Mutational analysis of an antibody Fv designed against the MopA Mop domain

The starting design was an antibody Fv whose VH loops lay across the strands of the Mop domain of MopA, a molybdenum-pterin-binding protein from Rhodobacter capsulatus. All structures and binding outcomes described here were computed, not measured.

Target: RTSNRNTLRCTVTRVTLGAVNAEVELALTDGHSLTAVITERSATEMGLAPGVEVFALIKASFVMLAA

Starting design: VH: EVQLVESGGGLVQPGGSLRLSCAASGFFVRPFSMNWVRQAPGKGLEWVGEIKDEKDGSTTHYAESVKGRFTISRDDSKNSLYLQMNSLKTEDTAVYYCARELNLHIGPIPVSQGFDPWGQGTTVTVSS VL: DIVMTQTPLSLSVTPGQPASISCKSSQSLVVSEKHTDLNWVLQKPGQSPQRLIYEVSKLSSGVPDRFSGSGSGTDFTLKISRVEAEDVGVYYCMQGLKPPTFGQGTKLEIK

Modelled complex:
Amino acid sequence: RTSNRNTLRCTVTRVTLGAVNAEVELALTDGHSLTAVITERSATEMGLAPGVEVFALIKASFVMLAA
Amino acid sequence: EVQLVESGGGLVQPGGSLRLSCAASGFFVRPFSMNWVRQAPGKGLEWVGEIKDEKDGSTTHYAESVKGRFTISRDDSKNSLYLQMNSLKTEDTAVYYCARELNLHIGPIPVSQGFDPWGQGTTVTVSS
Amino acid sequence: DIVMTQTPLSLSVTPGQPASISCKSSQSLVVSEKHTDLNWVLQKPGQSPQRLIYEVSKLSSGVPDRFSGSGSGTDFTLKISRVEAEDVGVYYCMQGLKPPTFGQGTKLEIK
Repeated sequence: RTSNRNTLRCTVTRVTLGAVNAEVELALTDGHSLTAVITERSATEMGLAPGVEVFALIKASFVMLAA
Repeated sequence: EVQLVESGGGLVQPGGSLRLSCAASGFFVRPFSMNWVRQAPGKGLEWVGEIKDEKDGSTTHYAESVKGRFTISRDDSKNSLYLQMNSLKTEDTAVYYCARELNLHIGPIPVSQGFDPWGQGTTVTVSS
Repeated sequence: DIVMTQTPLSLSVTPGQPASISCKSSQSLVVSEKHTDLNWVLQKPGQSPQRLIYEVSKLSSGVPDRFSGSGSGTDFTLKISRVEAEDVGVYYCMQGLKPPTFGQGTKLEIK
């Protein structure tokens, strides 16, 4: 299967609700962190809260590398 | 499965010291504020203190009854929380629980969603 | 510190009947228009405390829907629509503003 998408299993560690957007901090299975910004409505409708398991879907074209 | 396990309780004389540990499994403690709560024999729950997560500066706060005598620390690399108890009094006799605090943030303002999970407790008896 | 006052302190209920526990705080627990920092904790006999309800009315995972929470500002209520034997224990209300404080507890027993 070819895919231009990366899927990461995560646990929500912090949700910060703003008026329009929500900042969602995630822990990867190895403990590293990832931050997502979604709409406040989406965060509420998905039931995001600390401890909730989610999958982060990242398009391959959005991955940047540094050395 | 998320779990907290306390250890280090025992019998100690007034004026003595004791160090409690709390080990977490099934989740990482680093992003969470962690708390100690105690329950004297036949009594209700009494908050002892907290230590904030790293993003909030790992600051500590204590109940007035223990301030200056108890110190909370965390070691996120060992996924553990500690309570150092000095100058113990008979009133400190209790079962001691550690607990993870869950917070939702509205901008910079935290809203507590309570403590989950709680540990199994470890018993401290201060008696001559 | 915010004082949390529970009534009654003891409650004896026939299985299948409803139960109601009141909790009053000395100050408003409202944090924002949609968020009030009031939680309920259950301690079953011989067990550790466990979160039952958070943010006034939200059930923790695994809590049956016969439990409900309500209230606003300073007055809060926990209800059990039909008490079962497994519901025996001590119920505490808890406010999460700093410093956290608990009510005195309400012991629920089966008649």

Residues are numbered sequentially along each chain, not by an antibody scheme. In CDR-H1, VH Phe28 rested against target Asp30 and Gly31, and VH Pro31 against target Thr13. In CDR-H2, VH Lys55 formed a salt bridge with target Glu25. CDR-H3 followed the target strand from Arg14 to Leu17, with side-chain contacts from VH Leu104, His105 and Ile106 and backbone hydrogen bonds from VH His105 and Gly107. VL lay outside the interface.

Step 1. VH Pro31Phe replaced a proline that touched only target Thr13. The result was a large predicted gain, and the mutation was kept. The phenylalanine also reached target Ala27, Gly31 and Ser33, whose small size probably left room for a broad ring. Elsewhere, VH Phe28 met target Thr29, VH Arg30 hydrogen-bonded to the backbone of target Gly31, and VH Asp53 paired with target Arg14.

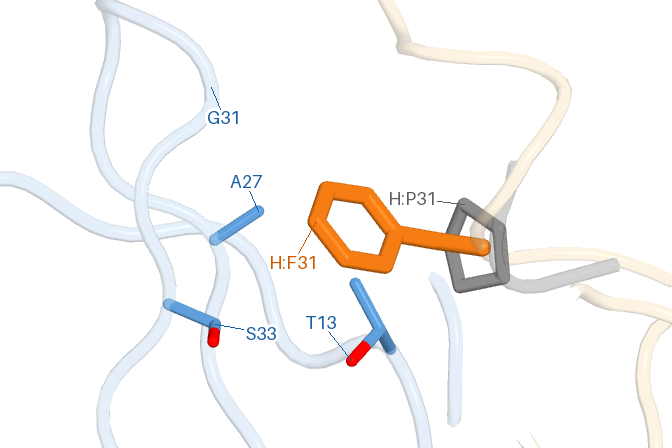
VH Pro31Phe, with the old side chain in gray, the new one in orange, and target Thr13, Ala27, Gly31 and Ser33 in blue. Only one of the repeated predictions is pictured each time, with dashes for its possible hydrogen bonds; only those that persist from model to model count as bonds in the text.

Step 2. VH Leu104Tyr + His105Tyr + Gly107Tyr altered CDR-H3. The leucine had contacted target Val15 and Leu17, the histidine had lain against target Arg14 and Thr16, and the glycine had bonded to the backbone of target Leu17. The modelled interface deteriorated sharply, and the set was discarded. These contacts and the backbone pairing survived, while VH Phe32 gained target Pro50 and VH Phe31 lost target Ser33. Such small shifts did not explain the loss, although the bulky tyrosines may have strained the loop.

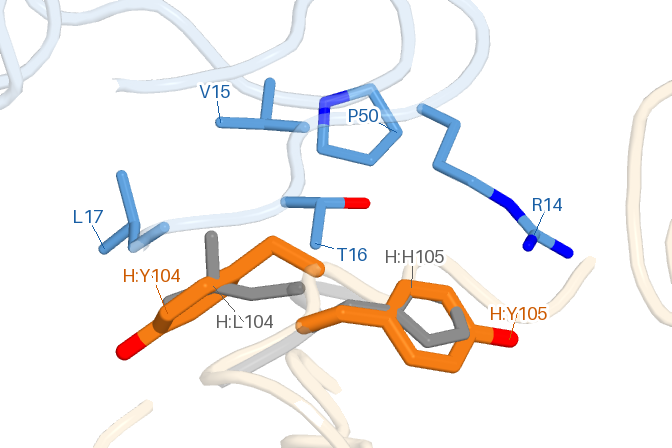
VH Leu104Tyr + His105Tyr with target Arg14, Val15, Thr16, Leu17 and Pro50.

Step 3. VH Leu102Phe enlarged a side chain resting on target Pro50. The predicted effect was negative, so leucine stayed. The ring touched target Pro50 and Gly51, but VH Phe32 lost target Thr13, and VH Lys55 drew away from target Arg14 and lost a salt bridge with target Glu23. Accommodating the ring may have displaced the other loops.

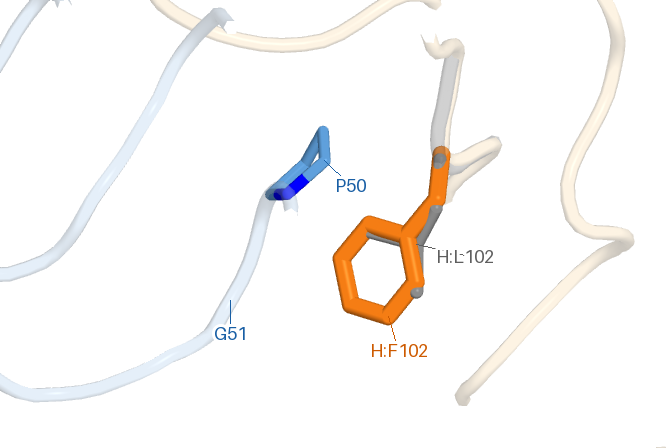
VH Leu102Phe beside target Pro50 and Gly51.

Step 4. VH Val111Leu changed a CDR-H3 residue with no consistent target contact. Predicted affinity was essentially unchanged, and the best design so far retained valine. The leucine also stayed clear of the target, which probably explained its tolerance. VH Ile106 lost its contact with target Leu17 at no evident cost.

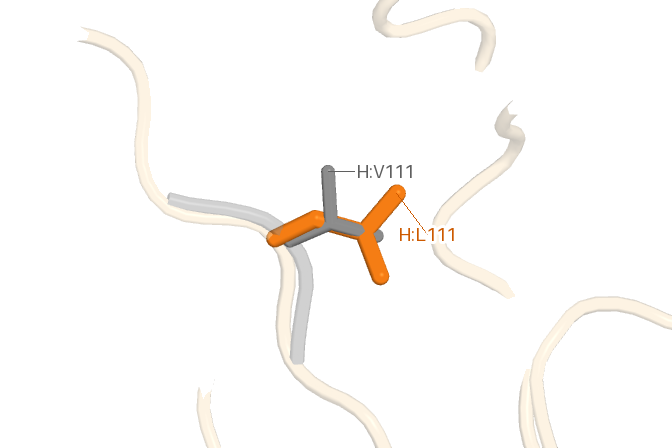
VH Val111Leu, with no target residue near enough to be drawn.

Step 5. VH Asp53Ser replaced an aspartate that formed a salt bridge with target Arg14. A slight predicted gain followed, and serine was carried forward. It hydrogen-bonded to the same arginine, while VH Lys55 lost both its proximity to that positive charge and its bridge to target Glu23. A small neutral partner apparently sufficed, and reduced repulsion may have helped.

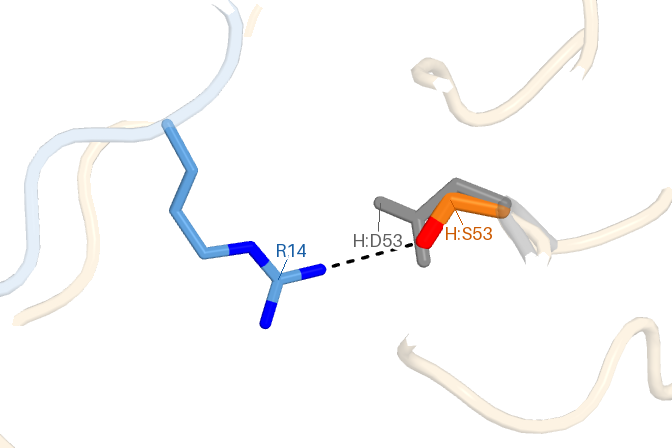
VH Asp53Ser next to target Arg14.

Step 6. VH Phe32Gln exchanged a ring lying against target Thr13 for a polar side chain. The mutation was expected to reduce affinity and was dropped. Glutamine hydrogen-bonded to the backbone of target Thr13, and VH Phe28 lost target Thr29. The new bond probably did not repay the lost packing.

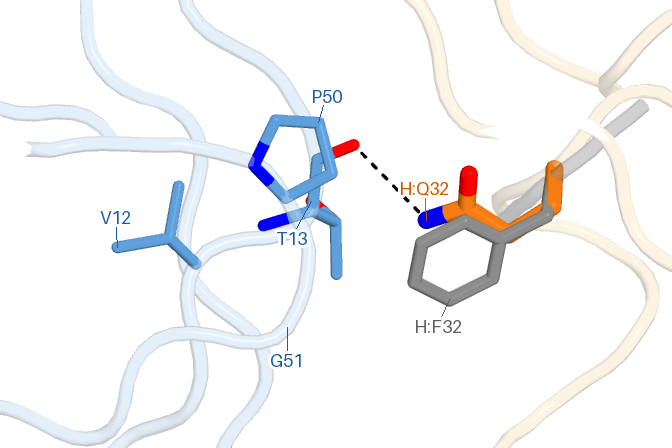
VH Phe32Gln with target Val12, Thr13, Pro50 and Gly51.

Step 7. VH Lys55Gln neutralized a residue that lay against target Arg14 and Glu25 and formed a salt bridge with the latter. The predicted effect was negligible, and lysine remained. Glutamine touched only target Arg14, suggesting that the salt bridge offered little net benefit, as is common for ion pairs exposed to water.

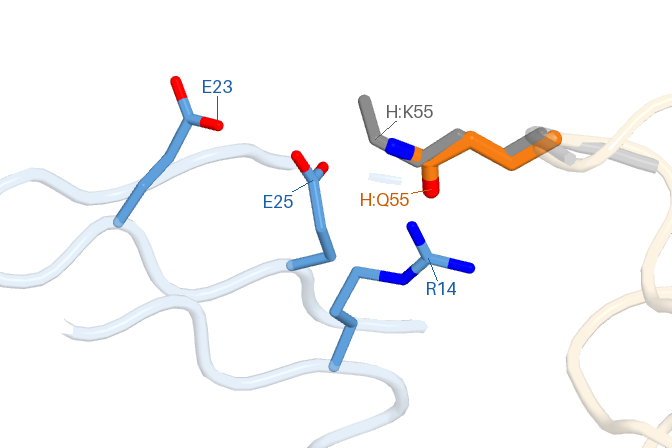
VH Lys55Gln near target Arg14, Glu23 and Glu25.

Step 8. VH Phe31Asn put a small amide in place of the ring covering target Thr13, Ala27 and Ser33. The predicted loss was large, and phenylalanine was retained. Asparagine reached only target Thr13, as proline had, and VH Lys55 shifted toward target Arg14 and Glu23. Together with step 1, this suggested that broad coverage of the patch was important.

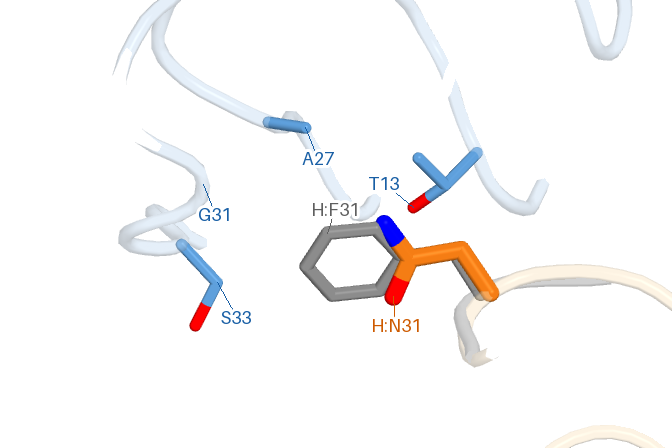
VH Phe31Asn over target Thr13, Ala27, Gly31 and Ser33.

Step 9. VH Asp56Glu + Leu104Tyr lengthened an aspartate paired with target Arg14 and enlarged the leucine on target Val15 and Leu17. Relative to the best design so far, the modelled interface deteriorated greatly, and neither mutation was kept. Glutamate only grazed the arginine, tyrosine lost target Val15, and VH Ile106 lost target Leu17. Either the broken salt bridge or the poorer hydrophobic fit could have been responsible. VH Leu104Tyr had also featured in step 2, but neither step isolated it.

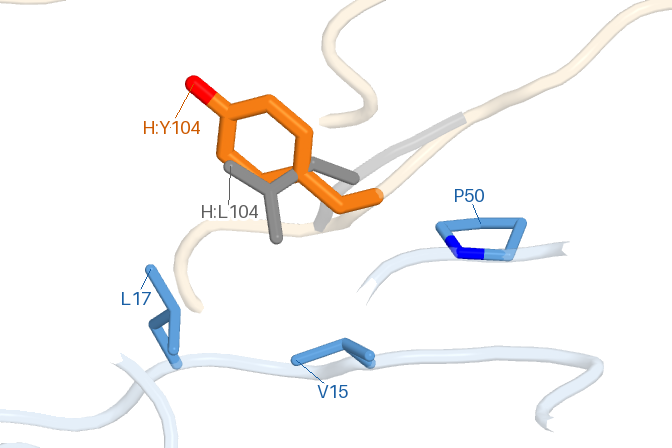
VH Leu104Tyr with target Val15, Leu17 and Pro50.

Step 10. VH Lys55Glu reversed the charge of the residue touching target Arg14 and paired with target Glu25. This brought a predicted loss and was rejected. Glutamate formed a salt bridge with target Arg14 but sat close to target Glu25. Since neutral glutamine had been tolerated, repulsion between the acids was a likelier cause than removal of the original bridge.

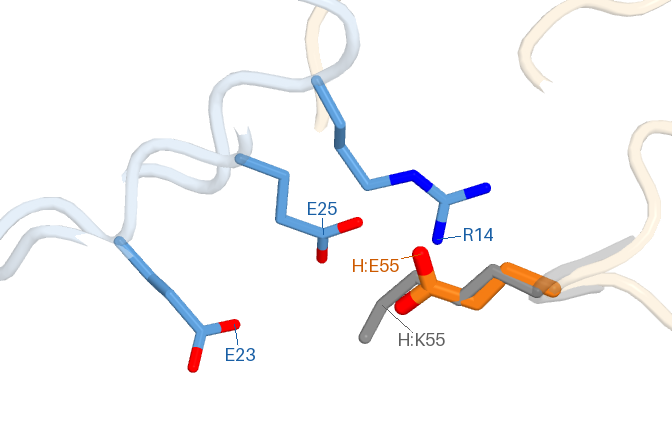
VH Lys55Glu among target Arg14, Glu23 and Glu25.

Step 11. VH Asn103His replaced a residue in marginal contact with target Pro50. The modelled interface neither improved nor deteriorated appreciably, so asparagine stayed. Histidine made the same glancing contact, and the position probably lay too far toward the edge to matter much.

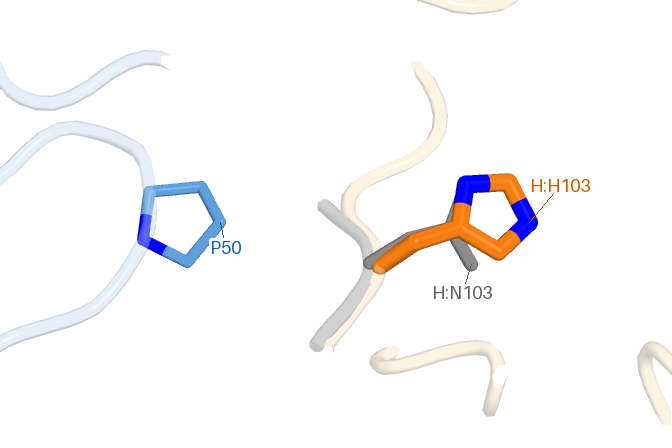
VH Asn103His beside target Pro50.

Step 12. VH Phe28Leu shrank the side chain spanning target Thr29, Asp30 and Gly31. Its predicted effect was negative, and it was set aside. Leucine merely brushed target Gly31, and VH Lys55 packed less closely against target Glu25. Covering this target loop seemed to require the reach of the ring, beyond hydrophobicity alone.

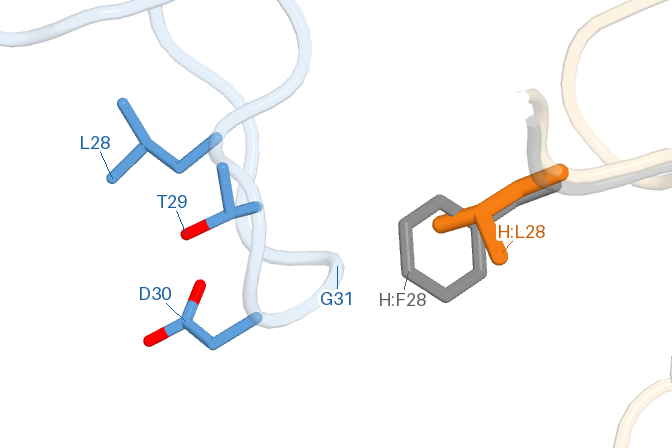
VH Phe28Leu with target Leu28, Thr29, Asp30 and Gly31.

Step 13. VH Asn103His + His105Phe + Val111Leu combined two peripheral mutations with replacement of the histidine lying on target Arg14 and Thr16. The combination was expected to enhance affinity and became the best design so far. Phenylalanine preserved those contacts and the backbone bonds to target Val15 and Leu17. VH His103 and Leu111 remained peripheral, and VH Ile106 lost target Leu17, so the contacts offered no clear explanation. The peripheral mutations had each been neutral alone, but an effect of VH Phe105 could not be separated from a joint one.

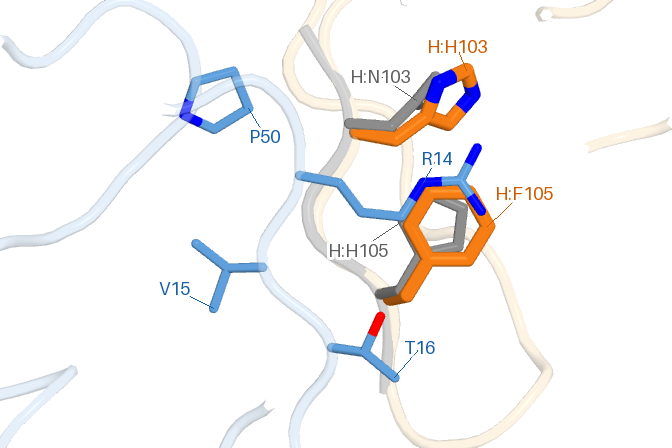
VH Asn103His + His105Phe with target Arg14, Val15, Thr16 and Pro50.

Step 14. VH Val29Ile + Lys55Arg changed a valine without lasting target contact and the lysine, which by then touched target Arg14 and paired with target Glu23. The modelled interface improved slightly, and both were kept. Arginine bridged target Glu23 and Glu25, despite lying against the like charge of target Arg14, and VH Phe31 gained contact with target Glu25. The broad guanidinium group may have suited the paired acids, though neither mutation was tested alone.

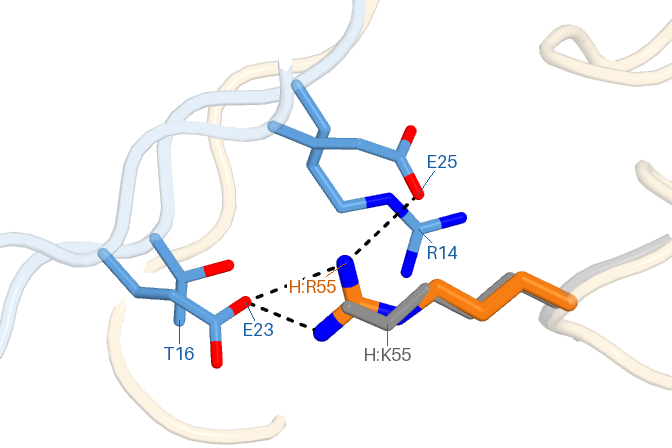
VH Lys55Arg near target Arg14, Thr16, Glu23 and Glu25.

The best design overall came from step 14 and carried VH Val29Ile + Pro31Phe + Asp53Ser + Lys55Arg + Asn103His + His105Phe + Val111Leu, with VL unchanged. It showed a large predicted gain over the start, and its interface was modelled with confidence.

Final design: VH: EVQLVESGGGLVQPGGSLRLSCAASGFFIRFFSMNWVRQAPGKGLEWVGEIKSERDGSTTHYAESVKGRFTISRDDSKNSLYLQMNSLKTEDTAVYYCARELHLFIGPIPLSQGFDPWGQGTTVTVSS VL: DIVMTQTPLSLSVTPGQPASISCKSSQSLVVSEKHTDLNWVLQKPGQSPQRLIYEVSKLSSGVPDRFSGSGSGTDFTLKISRVEAEDVGVYYCMQGLKPPTFGQGTKLEIK

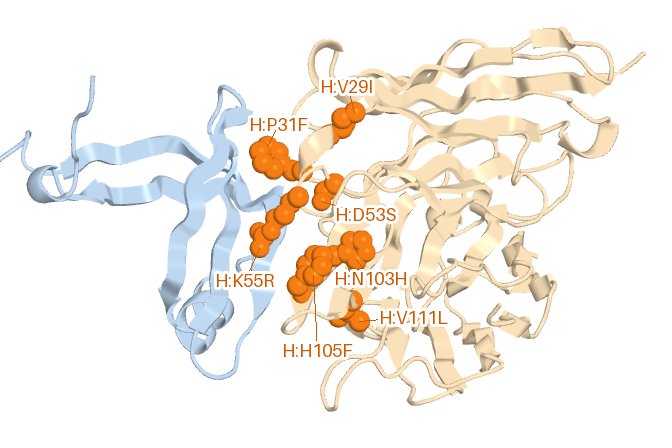
The whole final complex, with the target in pale blue, the binder in pale orange, and side chains differing from the start as orange spheres.

Against this target, the predictions favored an aromatic CDR-H1. The clearest preference was for VH Phe31 over target Thr13, Ala27 and Ser33, supported by VH Phe28 on target Thr29 to Gly31 and VH Phe32 on target Thr13. In CDR-H3, the favored designs paired their backbone with target Val15 and Leu17, kept leucines at VH 102 and 104, and laid a ring at VH 105 over target Arg14 and Thr16. In CDR-H2, they met target Arg14 with the short polar side chains of VH Ser53 and Asp56, and accepted a positive or neutral residue at VH 55 beside target Glu23 and Glu25.

The predictions disfavored smaller or polar replacements for the CDR-H1 rings, an acid at VH 55, and phenylalanine at VH 102. They also went against tyrosines along the strand-pairing stretch of CDR-H3, although that evidence came only from combined mutations.